The target is a GCN5 family acetyltransferase from Actinomycetes.

Target sequence: MRIAGAAVTLREFDRDDTGRAHDIVGDPRVTDQLSFDAKSLEEAEFMVAGIVERAHREPRTEFYLAVDHGGALVGFVRLGLAGVHAAKLGYAIRADRWGRGHATDAVRTVLGLGFGVLNLRRISAAIGPDNLASVAVVERLGFTREGRIRDHVFTNGAWRDSILYSLLQPEWEAAARGSRPR

Starting minibinder sequence: MRTVTITYDEVKRFYREVLGENDSDEELERKFRNSAAYRFYKENEGKKLKITPEDERKLEVLKRMKQRGSFPFFQDDGGLVALLRLILKRSR

Here is the predicted structure of the unmutated complex.
């Protein structure tokens, strides 16, 4: 699939993305803010291979999309289906591309897939307490803070908490109608 | 290098080694029967995998990724199935 945002395009990963994906998930500046350790090139290869394999499963339960800007792979955004009409959101942008609105545009675009096409009721995100940039993205898009999940992830040799955020379909519909000039 | 015939038990063994090391036999059986690795077995039963030492090392990388990551996309058999399909294609 290919979905146009305002500035970015969401597209399927393919095996040729491995090196450029490694530029993102192999960078500690990015992964220190995520729920996994920095990846070697070979680990990024397996990550991309797994993403591609899961995208072909029927029924599909994971939408793990490459964020493309001007033909460059600048990040990823993920909806992992969980429970009934619900999904978990994850995203990251390459460190040298921060501050350009790409994360907000990618998340906004994937919310359209989740709520508008997949008819999800709820999308949640679990964000590291110190990841202020990701918090700002989801808050800007109208997510509500639900609480703190203790010892949620194990990264870099330690357990870390997460802050749980969520957005509901009616809230997204209301924001989509009222928040953008036509 | 070793040659392995694609059978229920052999593919389940790969699944256990990479993903199900700590599962009970009953839990593993349930998970495996619902997995993409099981579908790979069904699609390719009887075919041969020529597994090199490099392939064994790659299986160990997948195991370590599972053990180190708590993020959901490292918790399933996508990487394992992709590796097995590559080995099969090469083993023809």
């Amino acid at each position: 699939m290919r979905i146009a945002g305002a500035a970015v395009t969401l597209r399927e990963f393919d095996r040729d993305d491995t090196g450029r994906a490694h530029d993102i998930v192999g960078d500690p500046r990015v992964t220190d803010q995520l729920s996994f350790d920095a990846k070697s090139l070979e680990e990024a290869e397996f990550m991309v291979a797994g993403i591609v394999e899961r995208a072909h499963r029927e029924p599909r339960t994971e939408f793990y999309l490459a964020v493309d800007h001007g033909g460059a792979l600048v990040g990823f955004v993920r909806l992992g289906l969980a429970g009934v009409h619900a999904a978990k959101l994850g995203y990251a942008i390459r460190a040298d591309r921060w501050g350009r609105g790409h994360a907000t545009d990618a998340v906004r675009t994937v919310l359209g897939l989740g709520f508008g096409v997949l008819n999800l009721r709820r999308i949640s995100a679990a964000i590291g307490p110190d990841n202020l940039a990701s918090v700002a993205v989801v808050e800007r898009l109208g997510f509500t803070r639900e609480g703190r999940i203790r010892d949620h992830v194990f990264t870099n040799g330690a357990w870390r908490d997460s802050i749980l955020y969520s957005l509901l379909q009616p809230e997204w519909e209301a924001a989509a109608r009222g928040s953008r000039p036509r | 290098m070793r040659t392995v015939t694609i059978t229920y038990d052999e593919v389940k063994r790969f699944y256990r080694e990479v993903l199900g090391e700590n599962d009970s036999d009953e839990e593993l059986e349930r998970k495996f029967r619902n997995s993409a690795a099981y579908r790979f077995y069904k699609e390719n039963e009887g075919k041969k995998l020529k597994i090199t030492p490099e392939d064994e090392r790659k299986l160990e990388v997948l195991k370590r990724m599972k053990q180190r990551g708590s993020f959901p996309f490292f918790q399933d058999d996508g990487g394992l199935v992709a590796l097995l399909r590559l080995i099969l294609k090469r083993s023809r």

All structures and changes in binding described here come from computation, not from measurement.

## Mutant 1: R57K

Binder R57, in helix 4, forms a salt bridge with target E42. What happens when R57K exchanges one positive side chain for another?

Predicted affinity falls, and the starting design remains the current lead. The mutant cannot be placed reliably on the target, so its contacts are unknown. Lysine may lack the reach or hydrogen-bonding geometry that arginine offers the glutamate.

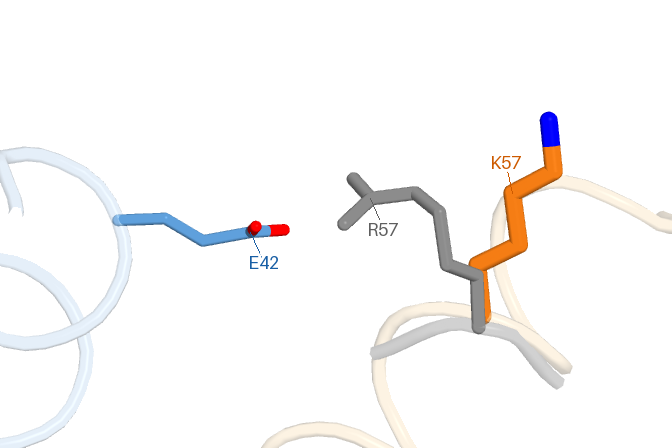
Close-up of R57K and target E42, with the old side chain in gray, the new one in orange and the target in blue. The close-ups each come from a single predicted structure, whose polar contacts are dashed; the text follows the consensus of the predictions, so the two can differ.

## Mutant 2: R39N

In helix 3, binder R39 lies near another positive residue, target R57. Does removing the binder's charge with R39N matter?

Predicted affinity is essentially unchanged, and the mutation is not kept. N39 has no consistent partner on the target, and any repulsion it relieves was probably minor.

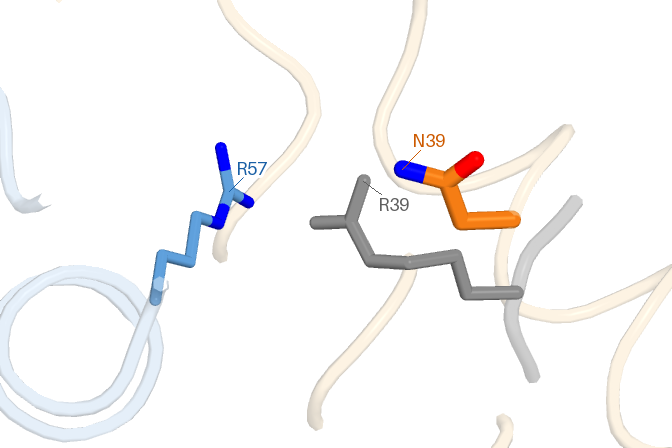
R39N is shown with target R57.

## Mutant 3: L62M

Binder L62 is one of the helix 4 residues resting against target F46. How does L62M, which keeps the position hydrophobic, fare?

Predicted affinity decreases sharply, so leucine stays. No trustworthy model of the complex emerges, but branched leucine may fit against the aromatic ring in a way that the longer, more flexible methionine cannot.

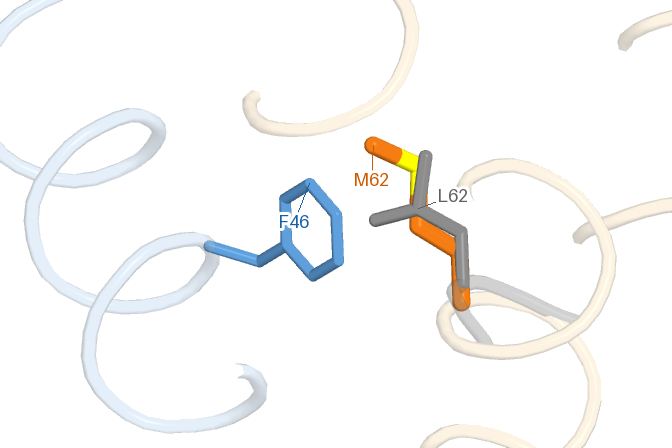
L62M is shown with target F46.

## Mutant 4: R68V

At the end of helix 4, binder R68 makes a salt bridge with target E43. What does R68V do?

It lowers predicted affinity and is set aside. How this mutant sits on the target is uncertain. Valine cannot form the salt bridge, which is a plausible cause.

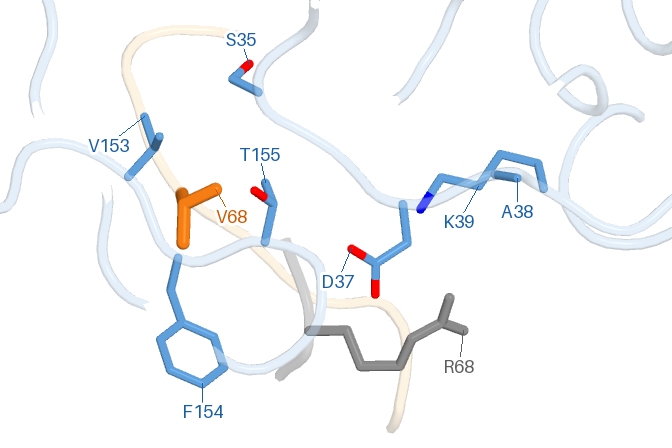
R68V is laid onto the earlier design's pose, near target S35, D37, K39 and F154.

## Mutant 5: G69N

Binder G69, in the loop after helix 4, has no lasting contact with the target. What comes of giving it a side chain through G69N?

Predicted affinity rises greatly, making this mutant the current lead. N69 lies against target F36 and hydrogen bonds to both the backbone and the side chain of target D37. Binder S70 gains a backbone-to-backbone hydrogen bond with target F154, while binder F73 trades its packing against target F36 for I51 and R54. The short amide probably anchors the binder's loop to the polar groups of the target's loop.

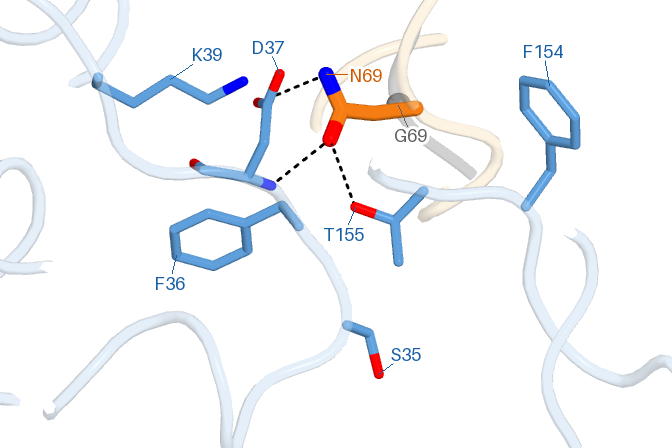
G69N appears among target S35, F36, D37, K39, F154 and T155.

## Mutant 6: R68L

In the current lead, binder R68 forms its salt bridge with target D37. How does R68L affect the design?

There is a steep fall in predicted affinity, and arginine is retained. The modelled complex is too uncertain to show new contacts. Like valine, leucine offers nothing to an acidic partner, which suggests that a hydrophobic side chain is a poor match here.

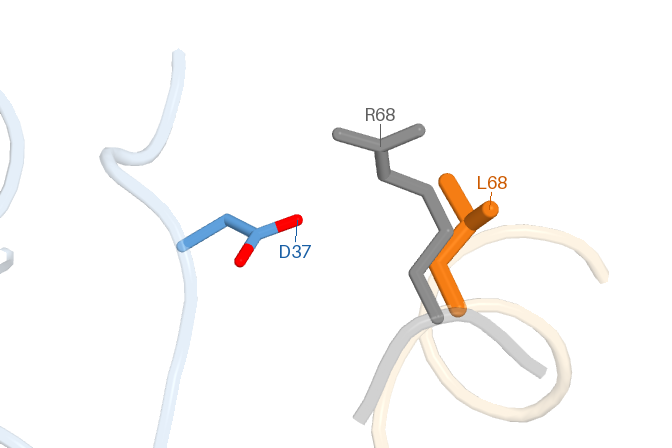
R68L is shown with target D37.

## Mutant 7: F73A

The ring of binder loop residue F73 sits against target M47, I51, R54 and Y64. What follows when F73A trims it to a methyl group?

Predicted affinity increases, and F73A joins G69N in the current lead. A73 only grazes target R54 and E62, while binder F71 gains packing against target F36. The lost contacts would not suggest an improvement; perhaps a large ring at this position keeps the rest of the loop from settling.

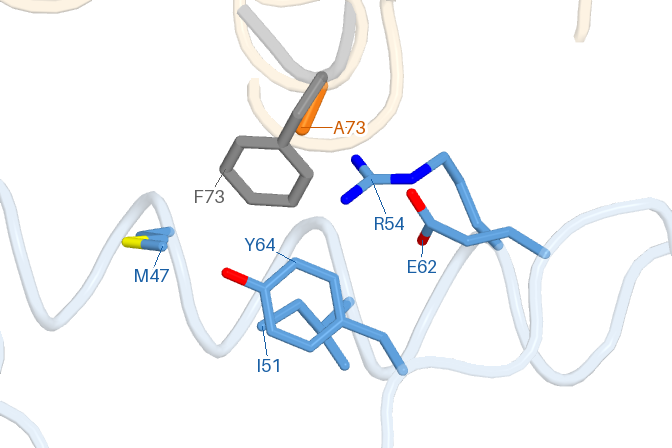
F73A appears with target M47, I51, R54, E62 and Y64.

## Mutant 8: G78Y

Binder G78, in helix 5, makes only glancing contact with target G50, E53, R54 and R57. What is the effect of G78Y?

Predicted affinity falls by a wide margin, so glycine stays. Y78 presses against target E53 and R54 and hydrogen bonds to target R57, and binder R85 gains a salt bridge with target E53. However, packing is lost between binder D76 and target R54, and between binder F71 and target F36. The tyrosine may act as a wedge, making contacts of its own while disturbing the wider fit.

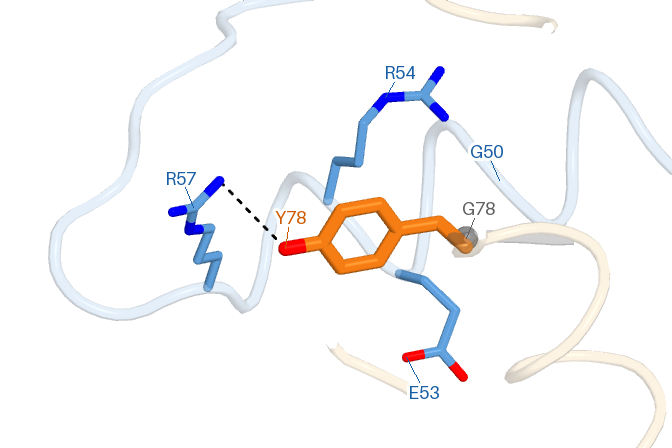
G78Y is shown with target G50, E53, R54 and R57.

## Mutant 9: N69S

Binder N69 now rests on target F36 and hydrogen bonds to target K39 and to the backbone and side chain of D37. Does shortening this loop residue with N69S make a difference?

Predicted affinity holds about level, and the current lead keeps asparagine. S69 still meets target F36 and hydrogen bonds to the backbone of target S35, while binder F71 picks up target Y64. A small polar residue can apparently secure the loop through a different partner.

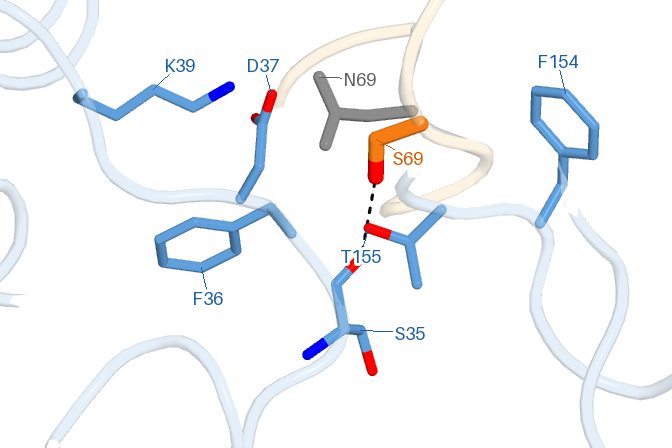
N69S appears among target S35, F36, D37 and K39.

## Mutant 10: N69M

What if N69M puts a longer, nonpolar side chain in the binder loop, where asparagine touches target F36, D37 and K39?

A large decrease in predicted affinity follows, and the mutation is dropped. M69 finds no stable contact. Binder S70 loses its hydrogen bonds to the backbone of target F154 and instead meets target V153 and the S35 backbone. Without a polar anchor, the loop seems to slip.

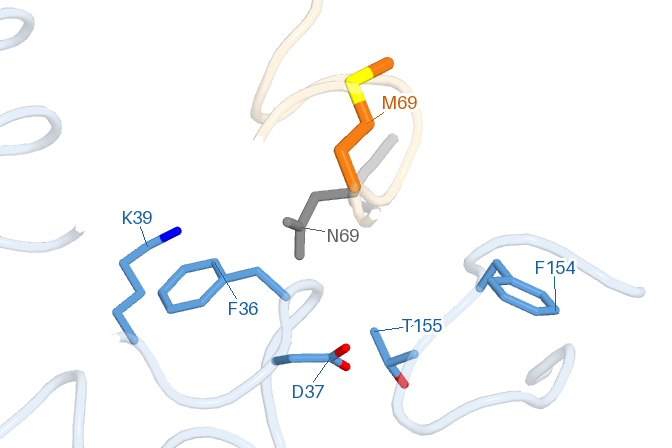
N69M is shown with target F36, D37, K39, F154 and T155.

## Mutant 11: R68S

Binder R68, at the end of helix 4, now bridges to target D37 and E43, while lying close to the positive target K39. How does the small, polar replacement R68S compare?

Predicted affinity decreases, leaving the current lead as it is. S68 merely brushes target D37, K39, F154, T155 and N156. Taken with the valine and leucine mutants, this suggests that arginine's salt bridges outweigh any repulsion from the lysine.

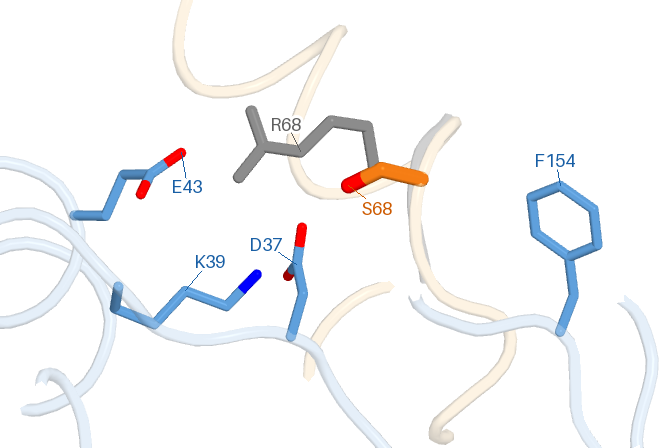
R68S appears with target D37, K39, E43 and F154.

## Mutant 12: F71D

Binder loop residue F71 lies against target S35, F36 and R78. What happens when F71D replaces its ring with a short acid?

Predicted affinity rises, and the current lead takes on F71D. D71 keeps the packing against target S35 and F36 and adds a hydrogen bond to S35, though the R78 contact is gone. This edge of the target loop may suit a hydrogen-bond acceptor better than an aromatic ring.

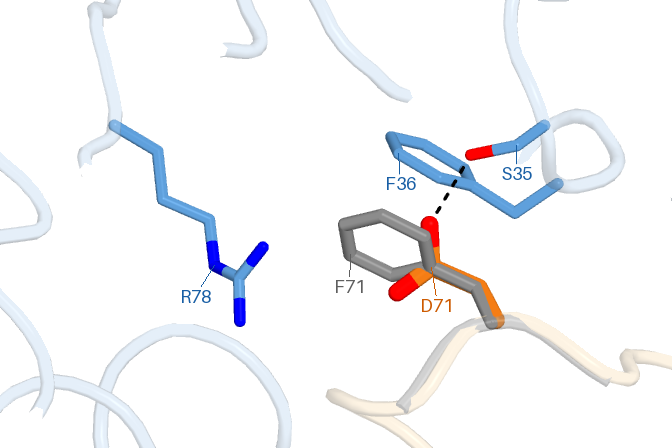
F71D is shown with target S35, F36 and R78.

## Mutant 13: G78A

From helix 5, binder G78 still skims target G50, E53, R54 and R57. What does the methyl group of G78A change?

Predicted affinity stays much the same, and the mutation is not carried forward. A78 nestles against target G50, E53 and R54. Binder R85 gains a salt bridge with target E53, while binder D76 loses its packing against target R54. Those shifts also occur with tyrosine, so size is the likelier reason the two mutants differ.

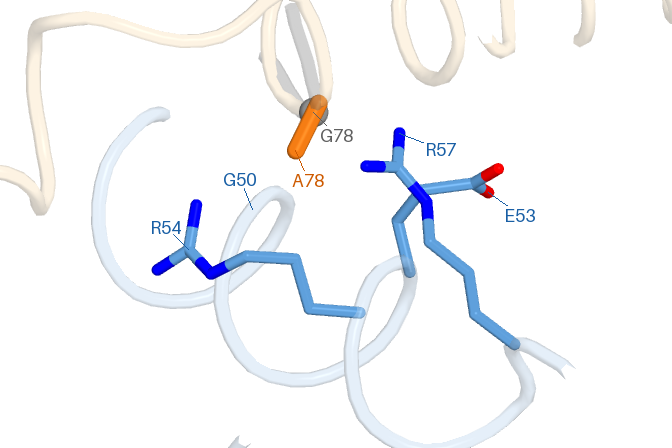
G78A appears with target G50, E53, R54 and R57.

## Mutant 14: N69D

In the binder loop, N69 sits against target F36 and hydrogen bonds to target D37. How does N69D, similar in shape but negatively charged, perform?

There is little change in predicted affinity, so asparagine remains. D69 keeps the contacts with target F36 and the D37 backbone, touches target T155 and forms a salt bridge with target K39. That attraction may be offset by the nearby negative charge of D37.

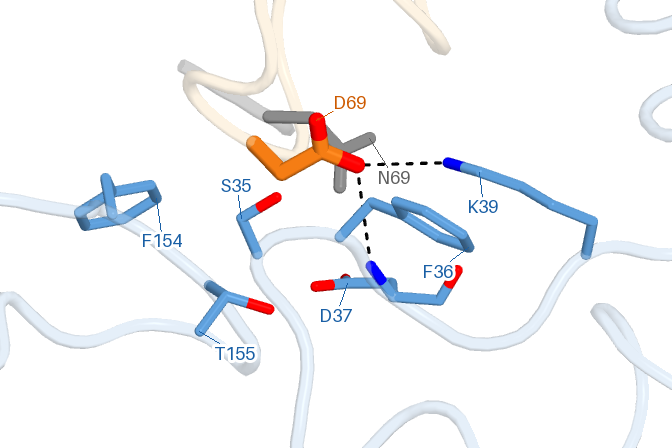
N69D appears among target F36, D37, K39 and T155.

## Mutant 15: N69L

Leucine is close to asparagine in size but nonpolar. What does N69L do at the binder loop position that engages target F36 and D37?

Predicted affinity falls steeply, and the current lead stands. L69 makes only faint contact with target F154 and W159. Binder R68 loses its salt bridge to target D37, binder S70 its backbone-to-backbone bond with target F154, and binder D71 its hydrogen bond to target S35. New hydrogen bonds link binder S70 to the target S35 backbone and the binder A73 backbone to target R54, but apparently do not compensate. As with methionine, losing the polar group seems to unsettle the neighbors.

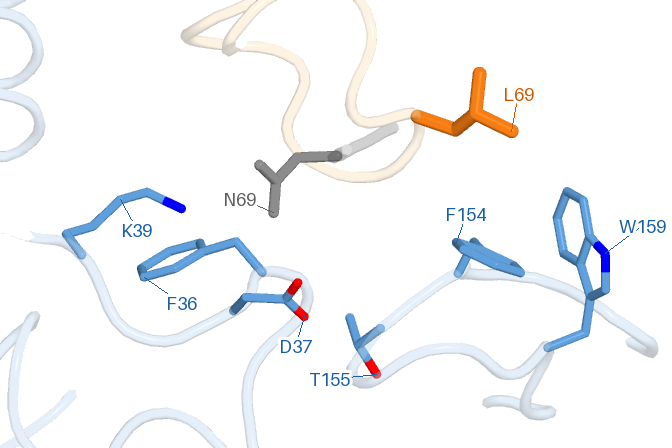
N69L is shown with target F36, D37, F154 and W159.

## Mutant 16: A73W

Binder loop residue A73 is only just in contact with target R54. What results when A73W introduces a large aromatic side chain?

Predicted affinity decreases greatly, so alanine is kept. W73 lies against target M47, I51, R54 and Y64, the partners phenylalanine had. Both rings fare worse than alanine, which suggests that bulk here costs more in loop fit than it returns in packing, though the contacts alone do not show this.

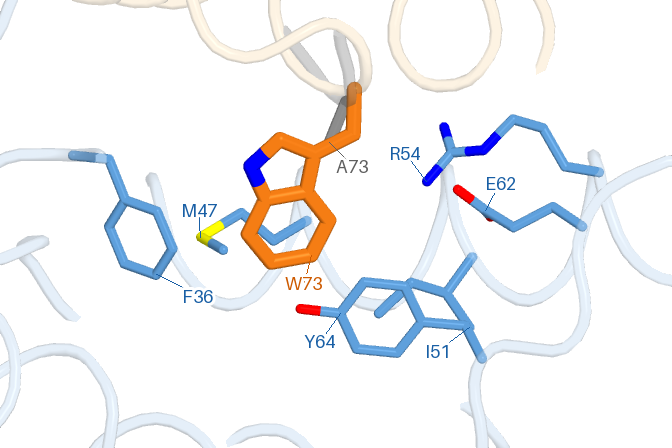
A73W appears with target M47, I51, R54 and Y64.

## The final design

Which design comes out best overall? It is mutant 12, which carries G69N, F71D and F73A. Its predicted affinity is far above that of the start, and its interface is modelled with confidence.

Final sequence: MRTVTITYDEVKRFYREVLGENDSDEELERKFRNSAAYRFYKENEGKKLKITPEDERKLEVLKRMKQRNSDPAFQDDGGLVALLRLILKRSR

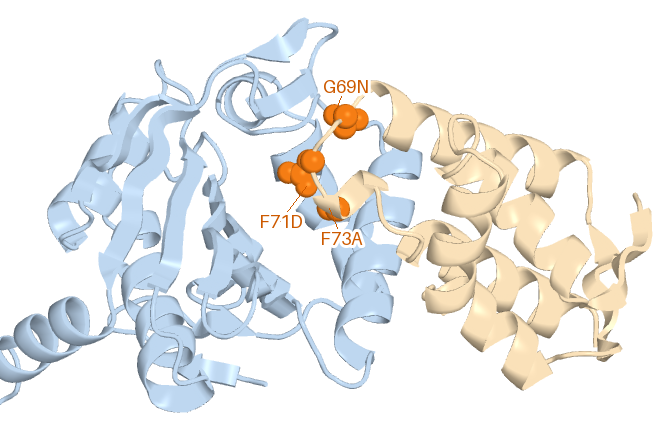
The whole final complex is shown with the target in pale blue, the binder in pale orange and the side chains that differ from the start as orange spheres.

## What the target wants

What do the predictions favor in a binder? Along binder helix 4, K58, V61, L62 and M65 gather around target F46, with leucine strongly preferred to methionine at 62. Arginine is favored on either side, at binder position 57 for target E42 and at 68 for target D37 and E43.

In the binder loop, the predictions favor a short, hydrogen-bonding side chain at 69 (asparagine, with serine or aspartate about equal), aspartate over phenylalanine at 71, and alanine at 73. Binder S70 bonds to the target F154 backbone, binder F74 rests on target F36, K39 and M47, and binder D76 and D77 pair with target R57, although no mutant tests these positions. Glycine or alanine suits binder position 78.

The changes to avoid in the binder, by these predictions, are replacing the arginine at 57 or 68, putting a hydrophobic side chain at 69, and placing an aromatic ring at 73 or 78, even where the ring adds contacts.